# Changing a minibinder against a RelE/StbE toxin, step by step

The target is a type II toxin-antitoxin system mRNA interferase toxin of the RelE/StbE family, from the Terrabacteria group.

Target sequence: MYHVEYSKRAKKQIKKLDKSVQRLLFAWIDKNLEGCDNPRQHGKGLTANRANQWRYRIGNYRLICDIQDDKAVILALEFGHRSTIYVRGE

Starting binder: DEEEFLGMLSQSLKKPNGKSLAYVSIYGNPEEENVEYFVSITSEEKGKFYFEFTKEKEEALKILKEKISKIFKEKLGAEISFKKGKIKLVKILN

Folding the sequences together gives this model.
Amino acid sequence: MYHVEYSKRAKKQIKKLDKSVQRLLFAWIDKNLEGCDNPRQHGKGLTANRANQWRYRIGNYRLICDIQDDKAVILALEFGHRSTIYVRGE
Amino acid sequence: DEEEFLGMLSQSLKKPNGKSLAYVSIYGNPEEENVEYFVSITSEEKGKFYFEFTKEKEEALKILKEKISKIFKEKLGAEISFKKGKIKLVKILN
């Protein structure tokens, strides 16, 4: 089972967002990531290489994570509107 | 430092036999006049319990503890306590 943890950067980004966006994020994470067996069932890998960085699409927002399979942890690195979150891997 | 704003608590709780009891994730900003908490409790055996609520600062923490304790007691068969910003297993019921 995987669980979500948050980097300091992700926490700061989330803190700045409206409460409605925070509700959207936490409800989505609970439904799709917390306690899941396959964190890669949703979203898309950011690189073909071994970075294990993963992107989830949550409405108009993007959640960038580092999937740490050895710890069964999904580390949230960044969260924000698609217009402010720059993702290489177009 | 207890994750003042987000991730106030992200904690794995284990049974005395070493097996997982639950993973508890609590997010909220207790410095706001009206605090909104987002809580996820995940049990491998009993499923997932998610809730959110908003309350005045002075009551929000008390209500948070009551709601979490109720889920542990009624759904997970466990009594817990809150100490120094952490959840402690008191005993397994039954």
């Amino acid at each position: 089972m995987y669980h979500v943890e948050y980097s300091k950067r992700a926490k700061k980004q989330i803190k700045k967002l409206d409460k409605s966006v925070q509700r959207l994020l936490f409800a989505w994470i609970d439904k799709n990531l917390e306690g899941c067996d396959n964190p890669r069932q949703h979203g898309k890998g950011l690189t073909a290489n071994r970075a294990n960085q993963w992107r989830y699409r949550i409405g108009n927002y993007r959640l960038i994570c580092d999937i740490q399979d050895d710890k069964a942890v999904i580390l949230a690195l960044e969260f924000g509107h698609r217009s402010t979150i720059y993702v290489r891997g177009e | 430092d207890e994750e003042e704003f987000l991730g106030m608590l992200s904690q794995s709780l284990k049974k005395p036999n070493g097996k997982s009891l639950a993973y508890v994730s609590i997010y909220g900003n207790p410095e706001e006049e009206n605090v909104e908490y987002f809580v996820s409790i995940t049990s491998e055996e009993k499923g997932k319990f998610y809730f959110e609520f908003t309350k005045e600062k002075e009551e929000a923490l008390k209500i948070l503890k009551e709601k979490i304790s109720k889920i542990f007691k009624e759904k997970l068969g466990a009594e817990i306590s809150f100490k120094k910003g952490k959840i402690k297993l008191v005993k397994i019921l039954n």

All structures here are computed models, and every effect on binding is an estimate that has not been tested by experiment.

## Step 1: F5D

F5D is predicted to leave binding about the same. Phe5, in a binder loop, only grazes the target's Lys11, and aspartate makes no lasting contact despite its complementary charge. The position seems too peripheral to matter much, and the starting design remains the running best.

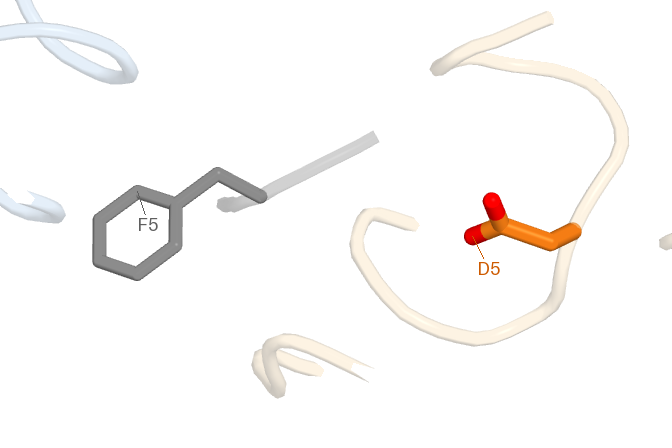
F5D, with the old binder laid onto the new pose, the old side chain gray and the new one orange; target residues, blue in these close-ups, are too distant to appear here. Only one of the repeated predictions is pictured each time, with dashes for its possible hydrogen bonds; only those that persist from model to model count as bonds in the text.

## Step 2: S25T + S40D

Together, S25T + S40D are predicted to weaken binding greatly and are dropped. The binder's Ser25, on strand 2, lightly touches target Glu34, while Ser40, on strand 3, hydrogen-bonds to target Asp30. The variant cannot be placed reliably on the target. Repulsion between the new aspartate and Asp30 is plausible, though the threonine may also contribute.

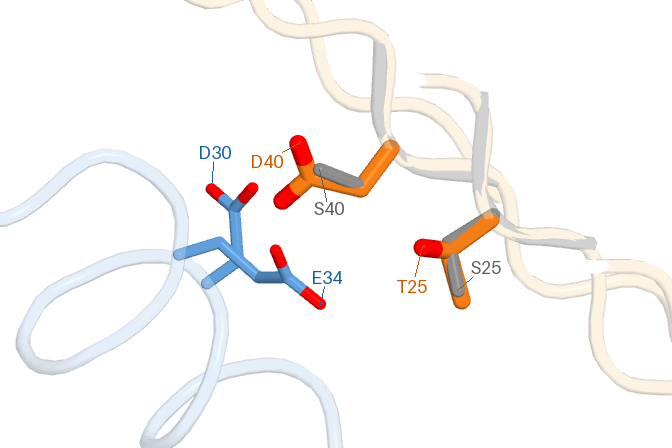
S25T + S40D laid onto the earlier pose, beside target Asp30 and Glu34.

## Step 3: K48I

Binding is predicted to weaken sharply with K48I, so lysine stays. From binder strand 4, Lys48 hydrogen-bonds to the backbone of target Asp30 and Glu34. Isoleucine is shorter and its side chain cannot donate hydrogen bonds, which may be why no convincing complex emerges.

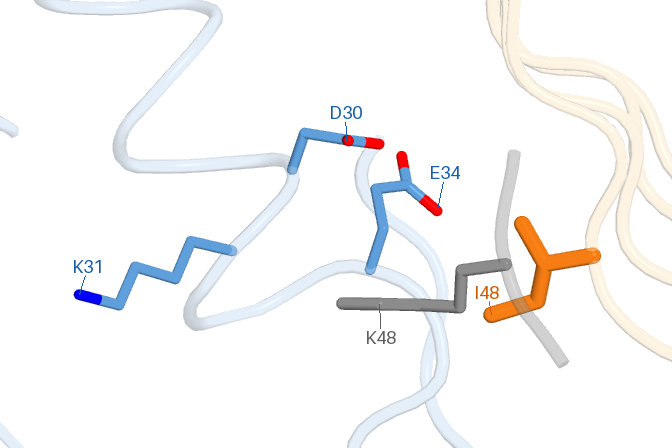
K48I beside target Asp30, Lys31 and Glu34.

## Step 4: F38E

F38E is predicted to weaken binding severely and is set aside. The ring of Phe38, on binder strand 3, rests against Gln22, Arg23 and Phe26 of a target helix. With glutamate, the binder's placement becomes uncertain. Even with an arginine nearby, a negative charge appears to be a poor substitute for a broad nonpolar surface.

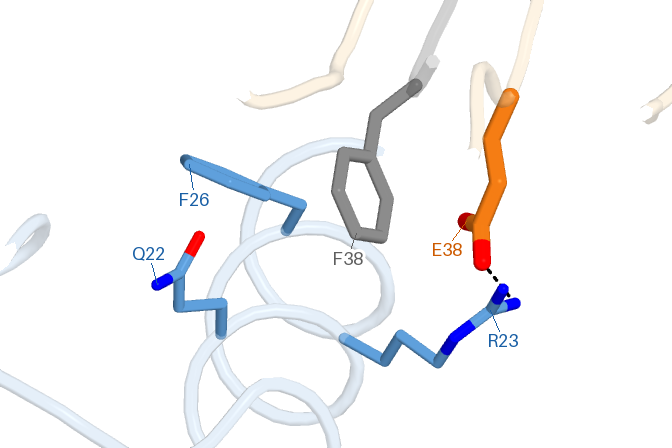
F38E with target Gln22, Arg23 and Phe26.

## Step 5: E36I + T42L

E36I + T42L, both on binder strand 3, are predicted to strengthen binding greatly, and the variant becomes the running best. Thr42 only brushes target Glu34 and Gly35, whereas leucine settles against target Met1, His3 and Gly35. Glu36 lies against target Lys19 and forms a salt bridge with Arg23, while isoleucine merely skims Arg23.

Elsewhere, binder Asn29 gains a hydrogen bond to target Gln22, the salt bridge to target Lys19 passes from binder Glu32 to Glu31, and binder Ser40 loses its bond to target Asp30. Leucine's added nonpolar packing is an appealing explanation, but neither change is tested alone.

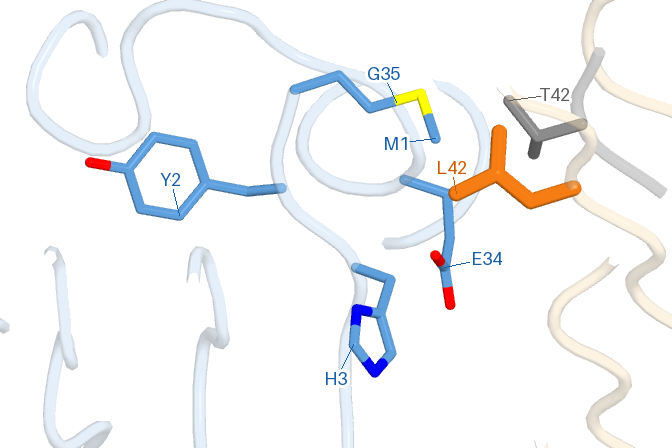
T42L among target Met1, Tyr2, His3, Glu34 and Gly35.

## Step 6: S10E + L42S

With S10E + L42S, binding is predicted to weaken greatly, and neither change is kept. Ser10, on binder strand 1, has only a glancing contact with target Tyr6, while Leu42 covers target Met1, His3 and Gly35. The variant has no dependable pose. Serine is probably too small and polar to replace that packing, although the added glutamate could also hurt.

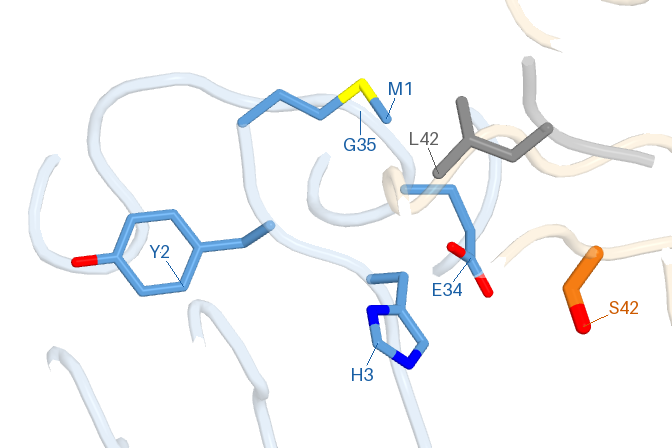
L42S laid onto the earlier pose, near target Met1, His3 and Gly35.

## Step 7: Y27E + F38L

The pair Y27E + F38L is predicted to weaken binding sharply, leaving the running best unchanged. Tyr27, on binder strand 2, lies against target Ile14, Gln22 and Phe26 and hydrogen-bonds to Gln22. Binder Phe38 shares the contacts with Gln22 and Phe26. Removing both rings likely strips this patch of its cover, but the variant's placement is too uncertain to show it.

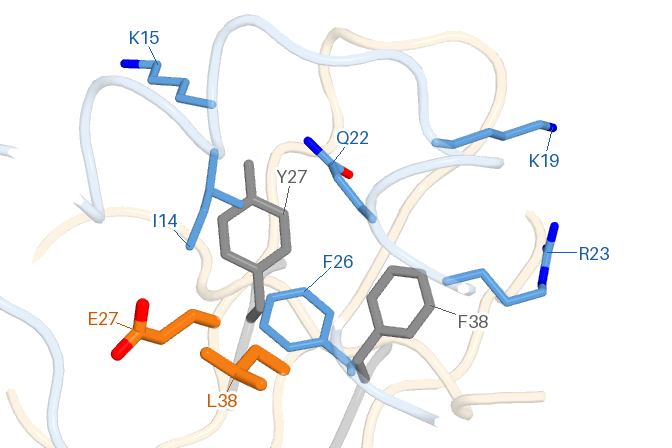
Y27E + F38L laid onto the earlier pose, near target Ile14, Gln22, Arg23 and Phe26.

## Step 8: Y27L

Y27L is predicted to weaken binding greatly, so tyrosine stays. Leucine still reaches target Ile14, Gln22 and Phe26, but loses the hydrogen bond to Gln22. Binder Met8 and Ile36 pick up contacts with target Ile14 and Lys19, respectively, while binder Tyr50 loses target Ala27. Nonpolar contact alone seems insufficient at position 27, suggesting that tyrosine's hydroxyl, its flat ring or both matter.

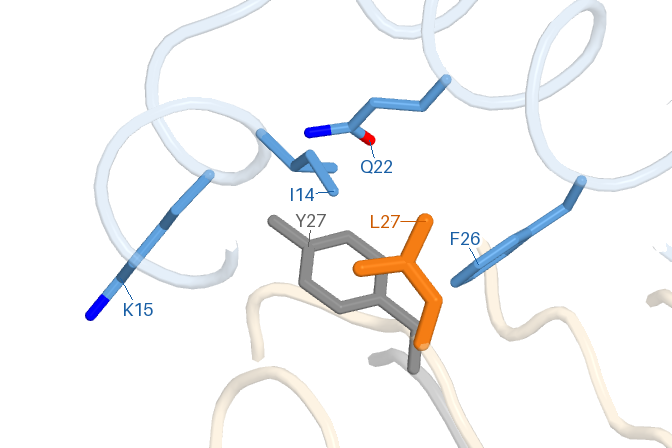
Y27L against target Ile14, Lys15, Gln22 and Phe26.

## Step 9: E44D + Y50R

A large weakening of binding is predicted for E44D + Y50R, and both are dropped. Glu44, in a binder loop, rests on target Met1, which the shorter aspartate hardly reaches. Tyr50, on binder strand 4, spans target Phe26, Ala27 and Asp30. Arginine engages only Asp30, through packing, a salt bridge and a hydrogen bond to its backbone.

Other contacts shift too, including the loss of binder Asn29's hydrogen bond to target Gln22. The new polar interactions may not repay the lost packing, though this step cannot separate the two changes.

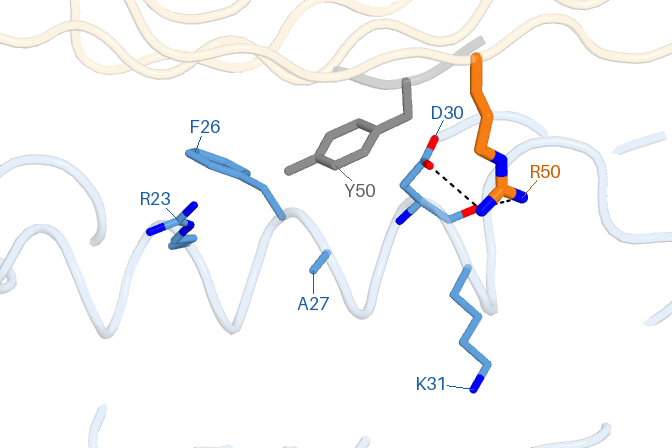
Y50R near target Arg23, Phe26, Ala27, Asp30 and Lys31.

## Step 10: N29S

N29S is predicted to strengthen binding and joins the running best. On binder strand 2, Asn29 hydrogen-bonds to target Gln22. Serine keeps that bond and adds both a hydrogen bond and packing with target Lys19. Binder Glu31 and Ile36 also settle against Lys19, although Glu31 gives up its salt bridge. The smaller polar side chain may let this region fit more closely around the lysine.

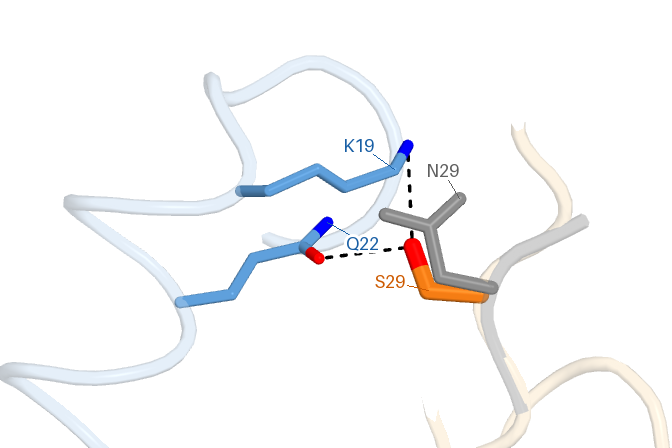
N29S with target Lys19 and Gln22.

## Step 11: E44G

Binding is predicted to weaken with E44G, which is not kept. Binder Glu44 leans on target Met1, and glycine, lacking a side chain, retains only a trace of that contact. The cost could come from lost packing, a floppier loop or both.

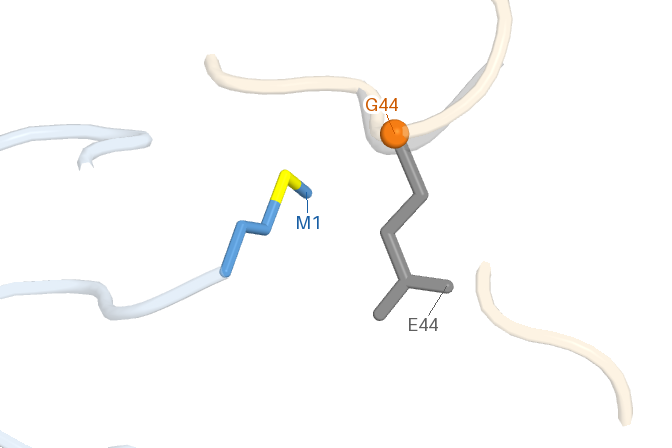
E44G next to target Met1.

## Step 12: P30W

P30W is predicted to weaken binding, so proline stays. The backbone of Pro30, on binder strand 2, hydrogen-bonds to target Lys19. Tryptophan finds no consistent partner on the target, and neighboring binder Ser29 loses its packing against Lys19. Proline's rigidity may hold the backbone in a shape that suits these contacts.

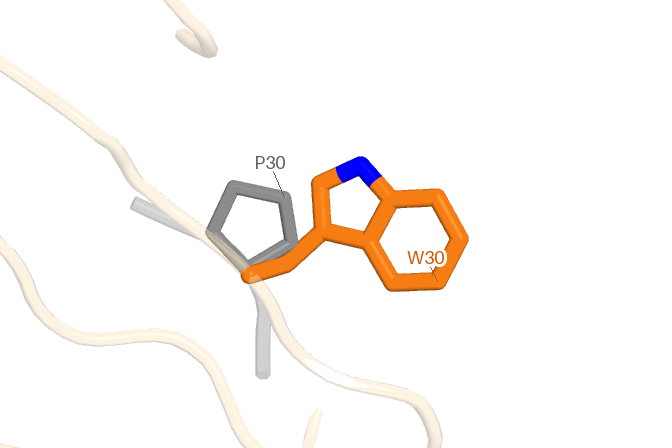
P30W, with no target residue near enough to be drawn.

## Step 13: M8R + E52Q

M8R + E52Q are predicted to weaken binding severely and are discarded. Met8, on binder strand 1, nestles among target Tyr6, Lys11 and Phe26. Glu52, on strand 4, lies along target Arg23 and forms a salt bridge with it. No reliable pose emerges for the variant. Arginine would bring positive charge near Lys11, and glutamine would remove the charge that pairs with Arg23, so either could be responsible.

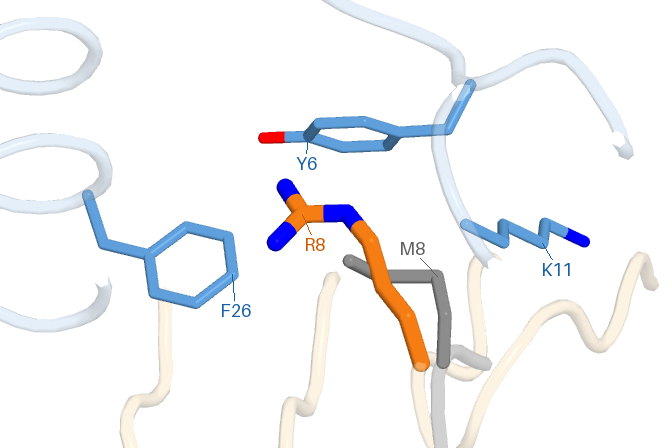
M8R laid onto the earlier pose, among target Tyr6, Lys11 and Phe26.

## Step 14: M8S

For M8S, the prediction is greatly weakened binding, and methionine is retained. Serine touches and hydrogen-bonds to target Lys11 but loses Tyr6 and Phe26. Binder Tyr27 gains a hydrogen bond to the backbone of target Lys15 while losing its packing against Gln22, and binder Tyr50 loses target Ala27. The new hydrogen bonds apparently cannot replace a long nonpolar chain that reaches the target's aromatic rings.

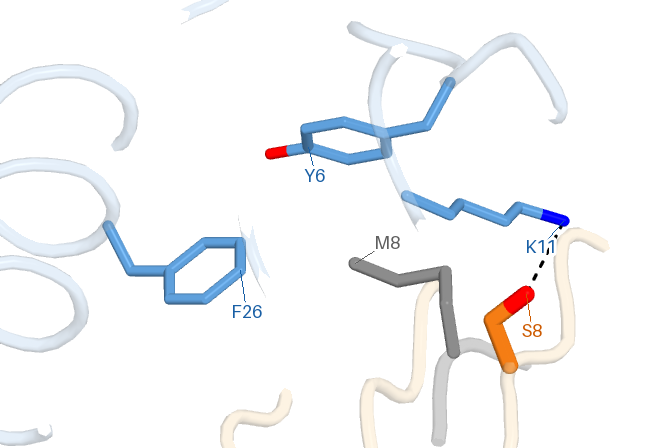
M8S with target Tyr6, Lys11 and Phe26.

## Step 15: Y50R

On its own, Y50R is predicted to weaken binding greatly, and the running best stands. Arginine again touches target Asp30 and forms a salt bridge with it, but gives up Phe26 and Ala27. Among other shifts, binder Tyr27 loses target Ile14, and binder Ser29 loses its hydrogen bond to target Gln22. The predicted loss thus occurs even without E44D, suggesting that tyrosine's broad packing is worth more here than a charge pair.

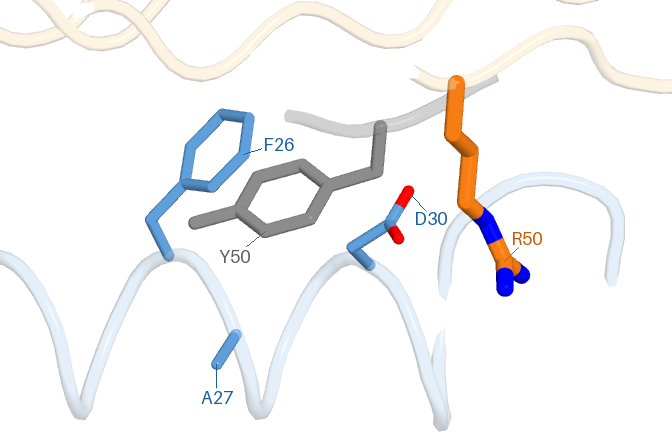
Y50R beside target Phe26, Ala27 and Asp30.

## Step 16: P30E + S43F

P30E + S43F are predicted to weaken binding sharply, and neither is carried forward. Like tryptophan, glutamate at binder position 30 loses the backbone hydrogen bond to target Lys19. Ser43, in a binder loop, has no stable target contact, and phenylalanine only grazes target Met1. Binder Ser29 and Phe38 both lose their interactions with target Gln22, though new hydrogen bonds appear elsewhere. This fits a shaping role for proline, but S43F may share the blame.

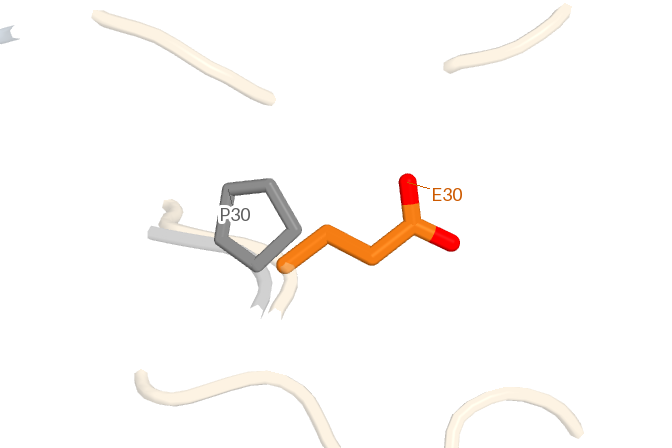
P30E, with no target residue close enough to show.

## The best design

The best design carries E36I + T42L + N29S. Its interface is modeled with confidence, and it is predicted to bind far more strongly than the starting binder.

Final binder: DEEEFLGMLSQSLKKPNGKSLAYVSIYGSPEEENVIYFVSILSEEKGKFYFEFTKEKEEALKILKEKISKIFKEKLGAEISFKKGKIKLVKILN

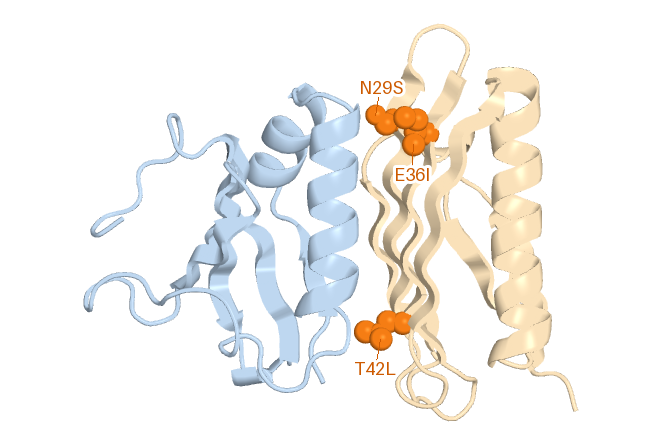
The whole final complex, with the target pale blue, the binder pale orange and the side chains that differ from the start as orange spheres.

## What this target wants from a binder

The predictions favor broad nonpolar and aromatic cover around target Phe26, supplied by binder Met8, Tyr27, Phe38 and Tyr50. Position 8 appears to need nonpolar reach, position 27 a ring that can also hydrogen-bond to target Gln22, and positions 38 and 50 wide packing surfaces. Binder Leu42, against target Met1, His3 and Gly35, and Ile36, against target Lys19, are favored as a pair.

Around that core, the models prefer well-placed polar contacts: a small hydroxyl at binder position 29 for target Lys19 and Gln22, and binder Lys48 for the backbone of target Asp30 and Glu34. They also favor proline at binder position 30 and a side chain at 44 long enough to reach target Met1. Binder Glu52 pairs with target Arg23, though its contribution is never isolated.

The predictions argue against putting charges in place of the core rings, shrinking binder Met8 or replacing binder Pro30. A new salt bridge or hydrogen bond appears to be a poor trade when it costs packing against target Phe26.